# Nanobody substitutions at a helical site on a Lactobacillales esterase

A tyrosine on one helix of the target, an esterase from Lactobacillales, lay at the centre of the binding site. Charged and hydrophobic helix residues flanked it, with a strand and loops nearby. All structures and binding outcomes reported here came from models, and none was measured.

Target sequence: MHFESRSHYSSNLGGEMEFNVYGHGGKIFLVFPSSGGSPNEYADFGMVSACQTFIDQGLVTFYTPNSFDNESWLAKDKSPHEMAAAHDAYDRYIVEELVPLIKYERNYYGALGVTGCSMGGLSCR

Starting nanobody: QVQLQESGGGLVQAGGSLRLSCAASGITVSGHPMAWYRQTPGKQRERIAIIVSPSFIDYVDSVKGRFTISRDDAKNTMYLQMNSLIPEDTAVYYCNLYRDTDTSAEHFWGRGTQVTVSS

In silico complex, binder last:
């Protein structure tokens, strides 16, 4: 199974962002982790293994970005305004940085699929 | 018809600088990802710098801190400022622009410009 662990600097987040890639073709899905989750979460719950036949056949590819919940609404030392700003920065990261990069690298057109927690799914909308 | 034209290549001594330009016609560069690639004989083309949006620029490790990609939307031109050049930077440098729609995805390429760094 094709696997890649990537990181890059995000100007919207002001720091390094990590994501994993599982697959080499087919329909591309963004998979958002649960609150505080890592890029490994989807695989750690066995979901990548459950899809392995489709991944190996090039029918689906998963991109699993890191959460940023510690910088938004889970951060103990941030005000409500700072938490909202961090959430907005994460949304800009997804829309302005990660999605366009995926489309560029994969020659992908149209919409990506989205799965994950309800907070993560709303961020991709 | 989309066309990309590189310029600014040439011969430079190690430690020197060059600025490459990629002028686009038939498309507005704003809103489209663009990148610089380079290729040495016998090797695959390597992406070395990309501007995905005003908020996302990335580089391969071998050029970080030495090369700077930028774009001037008013001139419809992308640039690559190359500083502290080393002989390993010798290659043909290509401009790339990516355009996608709901139904298609296209990469456009320039013809390339030669950069030669002498020791």
């Amino acid at each position: 199974m094709h696997f890649e662990s990537r990181s890059h600097y995000s100007s919207n987040l002001g720091g390094e962002m990590e994501f994993n890639v599982y697959g080499h073709g087919g329909k591309i899905f963004l998979v958002f982790p649960s609150s505080g989750g890592s890029p490994n979460e989807y695989a750690d719950f066995g979901m990548v293994s459950a899809c392995q036949t489709f991944i190996d056949q090039g029918l689906v590819t998963f991109y699993t970005p890191n959460s940023f919940d510690n910088e938004s609404w889970l951060a103990k030392d941030k005000s409500p305004h700072e938490m909202a700003a961090a959430h907005d920065a994460y949304d800009r990261y997804i829309v302005e940085e990660l999605v366009p990069l995926i489309k560029y690298e994969r020659n992908y057109y149209g919409a990506l699929g989205v799965t994950g927690c309800s907070m993560g799914g709303l961020s991709c909308r | 018809q989309v066309q990309l034209q590189e310029s600014g290549g040439g011969l430079v001594q190690a430690g020197g600088s060059l600025r490459l330009s990629c002028a686009a016609s038939g498309i507005t560069v704003s809103g489209h990802p663009m990148a610089w690639y380079r290729q040495t004989p016998g090797k695959q083309r390597e992406r070395i710098a990309i501007i995905v949006s005003p908020s996302f620029i990335d580089y391969v490790d071998s050029v970080k801190g030495r090369f700077t990609i930028s774009r001037d939307d008013a001139k419809n031109t992308m640039y690559l400022q190359m500083n502290s050049l080393i002989p390993e930077d010798t290659a043909v440098y290509y401009c790339n622009l990516y355009r996608d729609t709901d139904t298609s995805a296209e990469h456009f390429w320039g013809r390339g410009t030669q950069v030669t760094v002498s020791s």

Numbering is sequential along each chain rather than by an antibody scheme. Initially, binder P33, Y37, R47, I50, N96, Y98 and H107 surrounded the central tyrosine, target Y104. CDR2 reached target H8 and E96, while CDR3 extended toward target Y109. Each candidate carried substitutions in the binder and was compared with the incumbent, the best design up to that point.

## S104T

The predicted call for S104T was essentially unchanged binding. Serine and threonine at this CDR3 position both only grazed target Y109, although binder D100 gained contact with that ring. The added methyl group apparently had little to engage, and the starting design remained the incumbent.

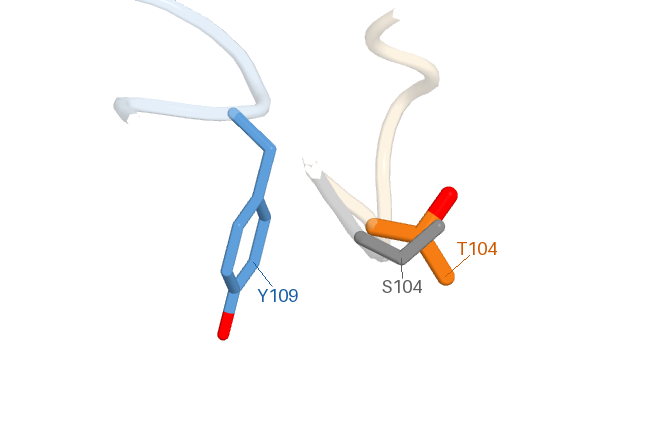
S104T beside target Y109, with the old side chain gray, the new one orange and target residues blue. Each close-up shows one of several predicted models, with close polar atoms joined by dashes; only those that persist from model to model count as bonds in the text.

## T101M and H107D

The verdict on T101M with H107D was much weaker predicted binding. Binder T101 had been peripheral, near target Y109 and G110, whereas binder H107 had rested against target Y104 and hydrogen-bonded to its backbone and to target N107. The candidate could not be placed reliably and was dropped. Losing the histidine ring was a plausible cause, but neither substitution was tested alone.

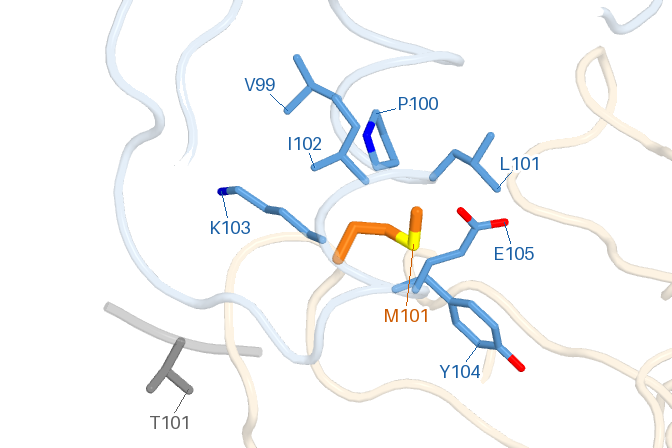
T101M, overlaid on the earlier design's pose, with target residues V99 to E105.

## T103A and H107T

T103A with H107T was flagged for a large fall in predicted affinity. No dependable binding mode emerged, and the incumbent stood. Binder T103 had only brushed target Y109, so suspicion again fell on binder H107, whose reach and flat surface threonine would lack.

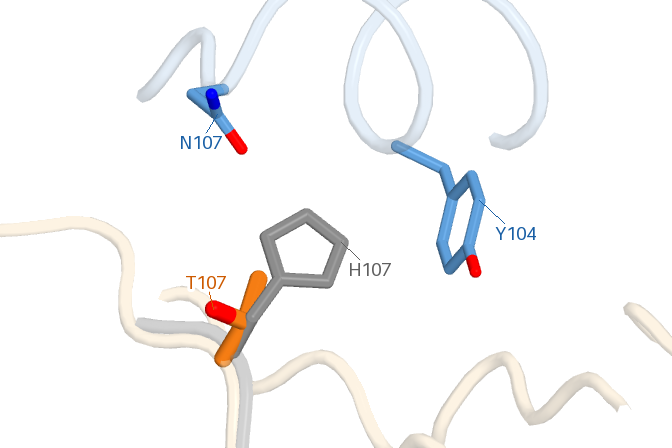
H107T, overlaid on the earlier design's pose, with target Y104 and N107.

## Y98F

The modelled effect of Y98F on target engagement was an improvement. The CDR3 tyrosine had hydrogen-bonded to the backbone of target K103 and Y108. Phenylalanine gave up those bonds but kept the ring against target K103, Y104 and N107. Binder A105 gained contact with target Y108, while binder H107 lost its hydrogen bond to target N107.

The hydroxyl may have cost more to bury than its bonds repaid, or its removal may have let the loop settle closer. This candidate became the incumbent.

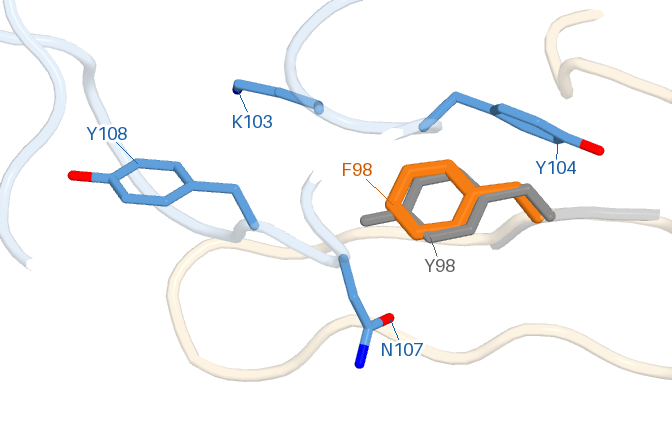
Y98F among target K103, Y104, N107 and Y108.

## S53T and F56T

With S53T and F56T, the binder was predicted to bind less readily. In CDR2, threonine 53 lost the serine's hydrogen bond to the backbone of target E96. Threonine 56 still touched target E97 but no longer reached H8 or L101, both covered by the phenylalanine. Binder S55 also lost hydrogen bonds to target N12 and E96. Either substitution could have loosened the loop, and neither was kept.

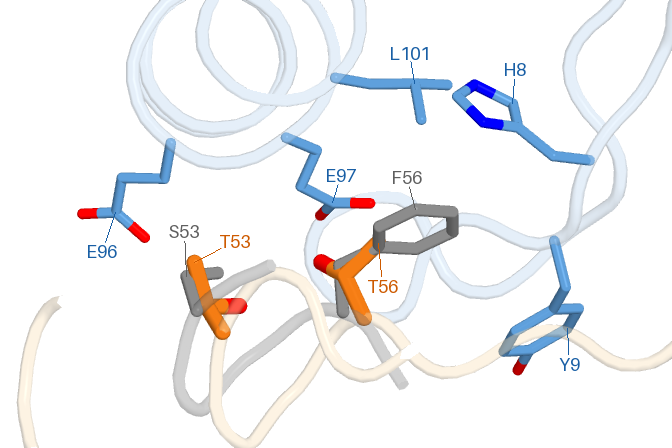
F56T and S53T with target H8, Y9, E96, E97 and L101.

## I50A and D100L

For I50A with D100L, the predicted call was sharply reduced binding. Alanine 50 scarcely reached target Y104, which isoleucine had buttressed, and binder Y37 and N96 lost their hydrogen bonds to that tyrosine. Leucine 100 lay against target K103 and Y109 but could not reproduce the aspartate's salt bridge to K103.

Gains elsewhere, including contact between binder V52 and target Y104, apparently did not offset these losses. The incumbent was retained.

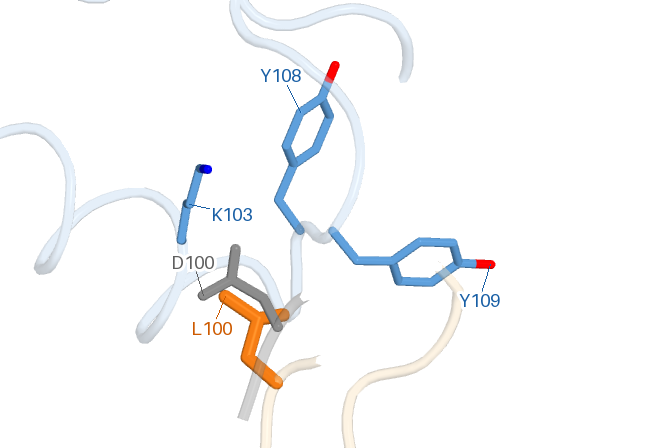
D100L with target K103, Y108 and Y109.

## F56Y and D100E

The verdict on F56Y with D100E was stronger predicted binding. Tyrosine 56 preserved the ring's contacts with target H8, E97 and L101 and added a hydrogen bond to H8. Glutamate 100 kept the salt bridge to target K103, lay along K103 and Y109, and hydrogen-bonded to the backbone of target G110, probably because of its extra methylene.

Both substitutions extended an existing interaction, and their contributions could not be separated. They joined Y98F in the new incumbent.

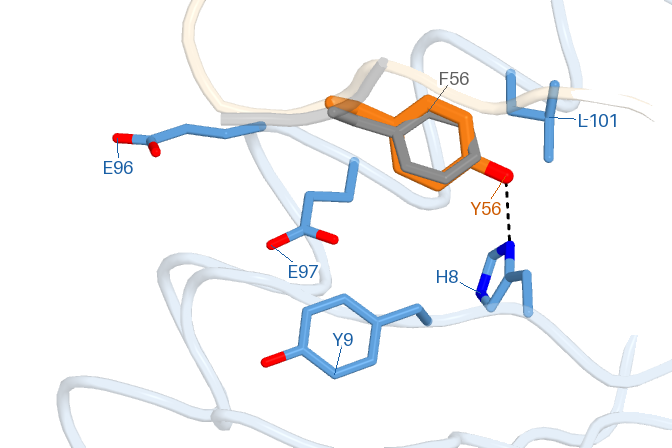
F56Y with target H8, Y9, E96, E97 and L101.

## P33A and E100F

Predicted affinity was flagged as far lower for P33A with E100F. Alanine 33 in CDR1 still touched target Y104, as proline had. Phenylalanine 100 retained only nonpolar contact with target K103, forfeiting the salt bridge and the links to target Y109 and G110. Binder A105 and H107 also drew away from target Y108 and N107, respectively. Lost charge pairing and lost proline rigidity could both have contributed, and the pair was discarded.

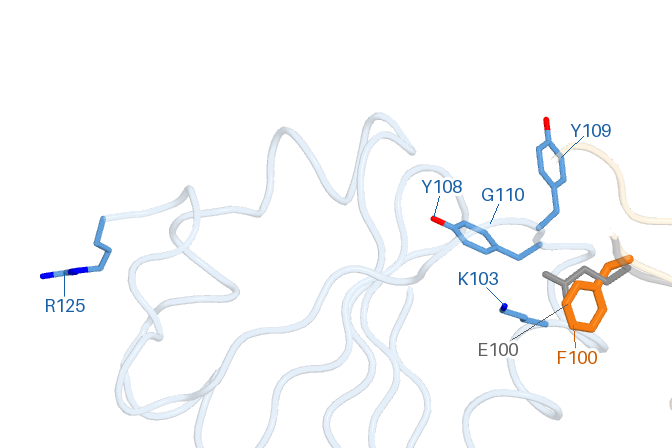
E100F with target K103, Y108, Y109, G110 and R125.

## N96S and T103A

N96S with T103A greatly reduced modelled engagement and left the binding position unresolved. Binder N96 had both contacted and hydrogen-bonded to target Y104, and serine may have been too short to do so. However, T103A had now appeared in two unresolved candidates, so an effect on CDR3 shape could not be excluded. The incumbent stood.

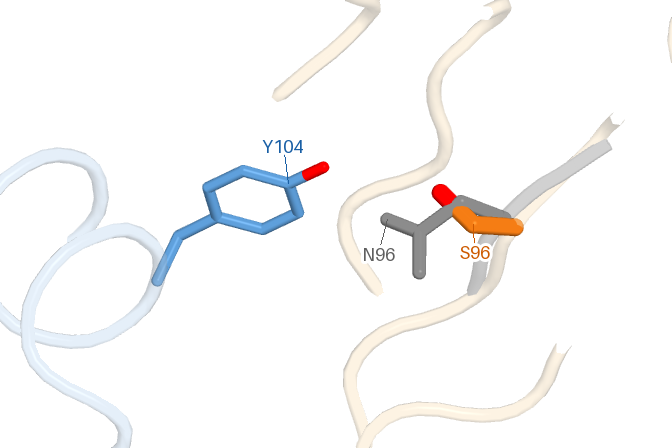
N96S, overlaid on the earlier design's pose, with target Y104.

## E100Y

Carrying E100Y, the binder was expected to bind less readily. Tyrosine rested against target K103 but lost the glutamate's salt bridge, its contact with target Y109 and its hydrogen bond to target G110. As a single substitution, it suggested that a flexible acid suited this position better than an aromatic ring. Glutamate was retained.

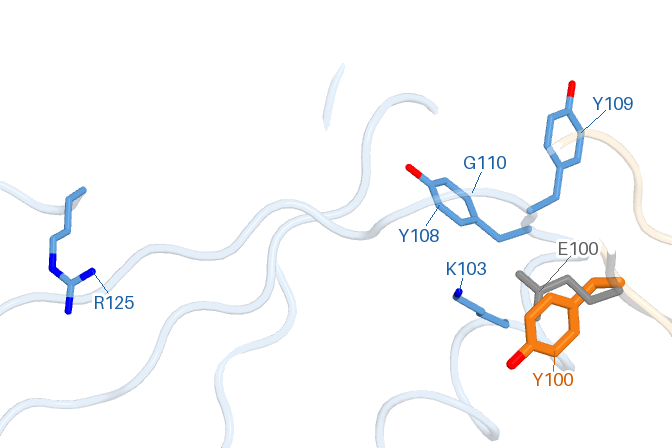
E100Y with target K103, Y108, Y109, G110 and R125.

## N96Y and T103I

The predicted call for N96Y with T103I was much poorer binding. No trustworthy complex was obtained, and the candidate was dropped. Tyrosine may have crowded target Y104 where asparagine had fitted. Both replacements of binder N96 thus accompanied large losses, consistent with a narrow size requirement, but both came with a substitution at binder T103.

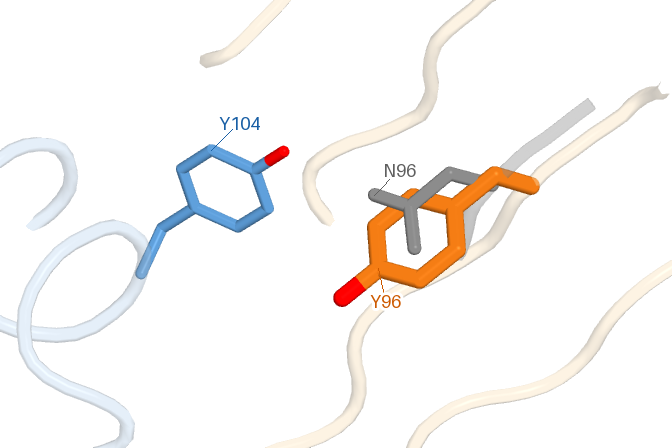
N96Y beside target Y104.

## I50Y and D102Y

The verdict on I50Y with D102Y was a steep decline in predicted binding. Binder I50 had sat directly against target Y104, while binder D102 had only skirted target Y109 and G110. The model found no credible placement, so the new contacts were unknown. Crowding at position 50 was a reasonable but unisolated explanation, and the incumbent remained.

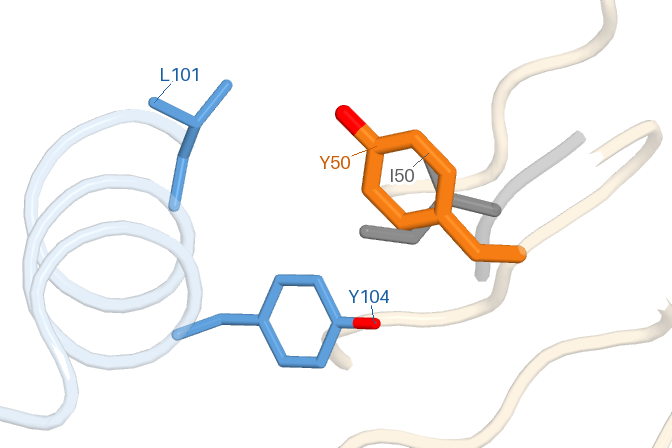
I50Y with target L101 and Y104.

## S53L

S53L was flagged for lower predicted affinity and was not kept. Leucine could not make the serine's hydrogen bond to the backbone of target E96 and hardly met that residue. Binder V52 also lost contact with target L101. Threonine had lost the same bond despite having a hydroxyl, suggesting that small size mattered as well as polarity.

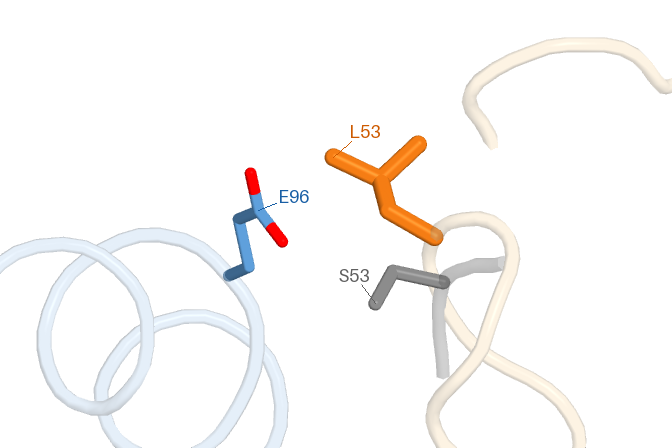
S53L beside target E96.

## P33L

The effect of P33L on modelled engagement was a large reduction. Leucine still touched target Y104, but binder V52 lost contact with target L101, and binder H107 with target N107. These modest changes did not fully explain the decline. Proline may have held CDR1 in a shape that neither leucine nor alanine maintained, and it was retained.

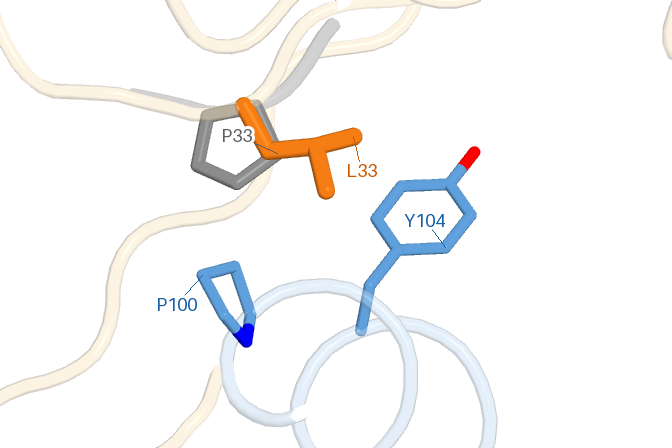
P33L with target P100 and Y104.

## E100K and H107R

With E100K and H107R, the binder was predicted to bind far less readily. Lysine 100 still lay against target K103 and Y109, but like charges replaced the salt bridge and the bond to target G110 disappeared. Arginine 107 kept the histidine's contacts and added hydrogen bonds to target Y104 and N107. Meanwhile, binder N96 lost packing with target Y104, and binder A105 with target Y108.

Charge repulsion was a likely contributor, although the arginine's own effect remained unknown. The incumbent was unchanged.

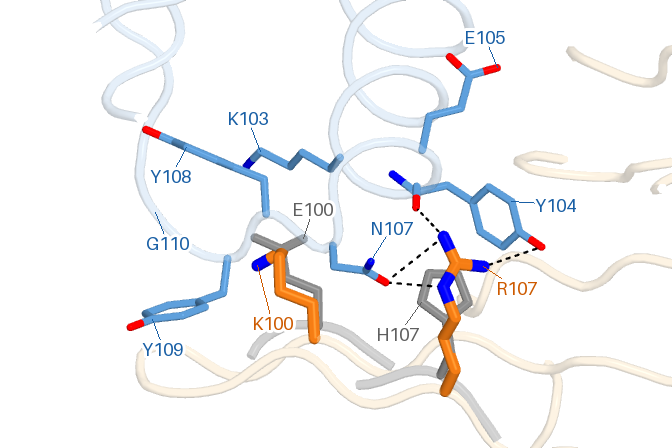
E100K and H107R with target K103, Y104, E105, N107, Y108, Y109 and G110.

## Final design and site preferences

The best design combined F56Y, Y98F and D100E. It was predicted to bind far better than the starting nanobody, with moderate confidence in the modelled interface.

Final sequence: QVQLQESGGGLVQAGGSLRLSCAASGITVSGHPMAWYRQTPGKQRERIAIIVSPSYIDYVDSVKGRFTISRDDAKNTMYLQMNSLIPEDTAVYYCNLFRETDTSAEHFWGRGTQVTVSS

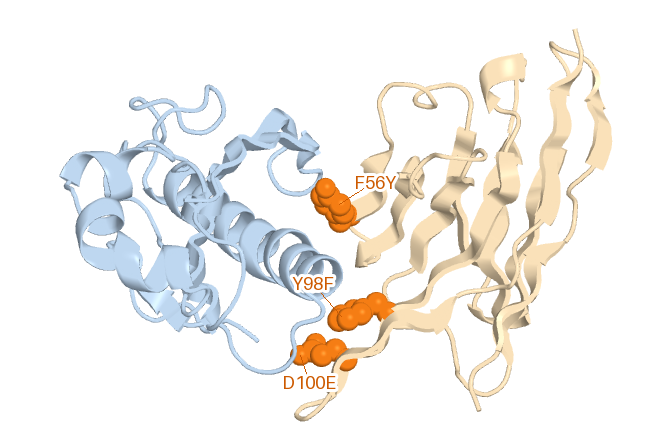
The whole final complex, with the target pale blue, the binder pale orange and side chains that differ from the start as orange spheres.

The predictions favored a close-fitting enclosure of target Y104: proline at binder position 33, a mid-sized aliphatic residue at 50, asparagine at 96, phenylalanine at 98 and histidine at 107. Support for positions 50, 96 and 107 came only from paired substitutions. Binder Y37 and R47 also contacted the tyrosine but were never varied.

On either side, the predictions favored an acid at binder position 100, with glutamate reaching target K103 and G110, and an aromatic ring at 56 spanning target H8, E97 and L101. A small hydroxyl-bearing residue at 53 suited the backbone of target E96.

The substitutions to avoid, on this computed evidence, were those that removed or reversed the charge opposite target K103, enlarged position 53, replaced proline 33 or markedly resized the side chains around target Y104. Hydrogen bonds alone were an unreliable guide, since Y98F improved predicted binding while giving some up.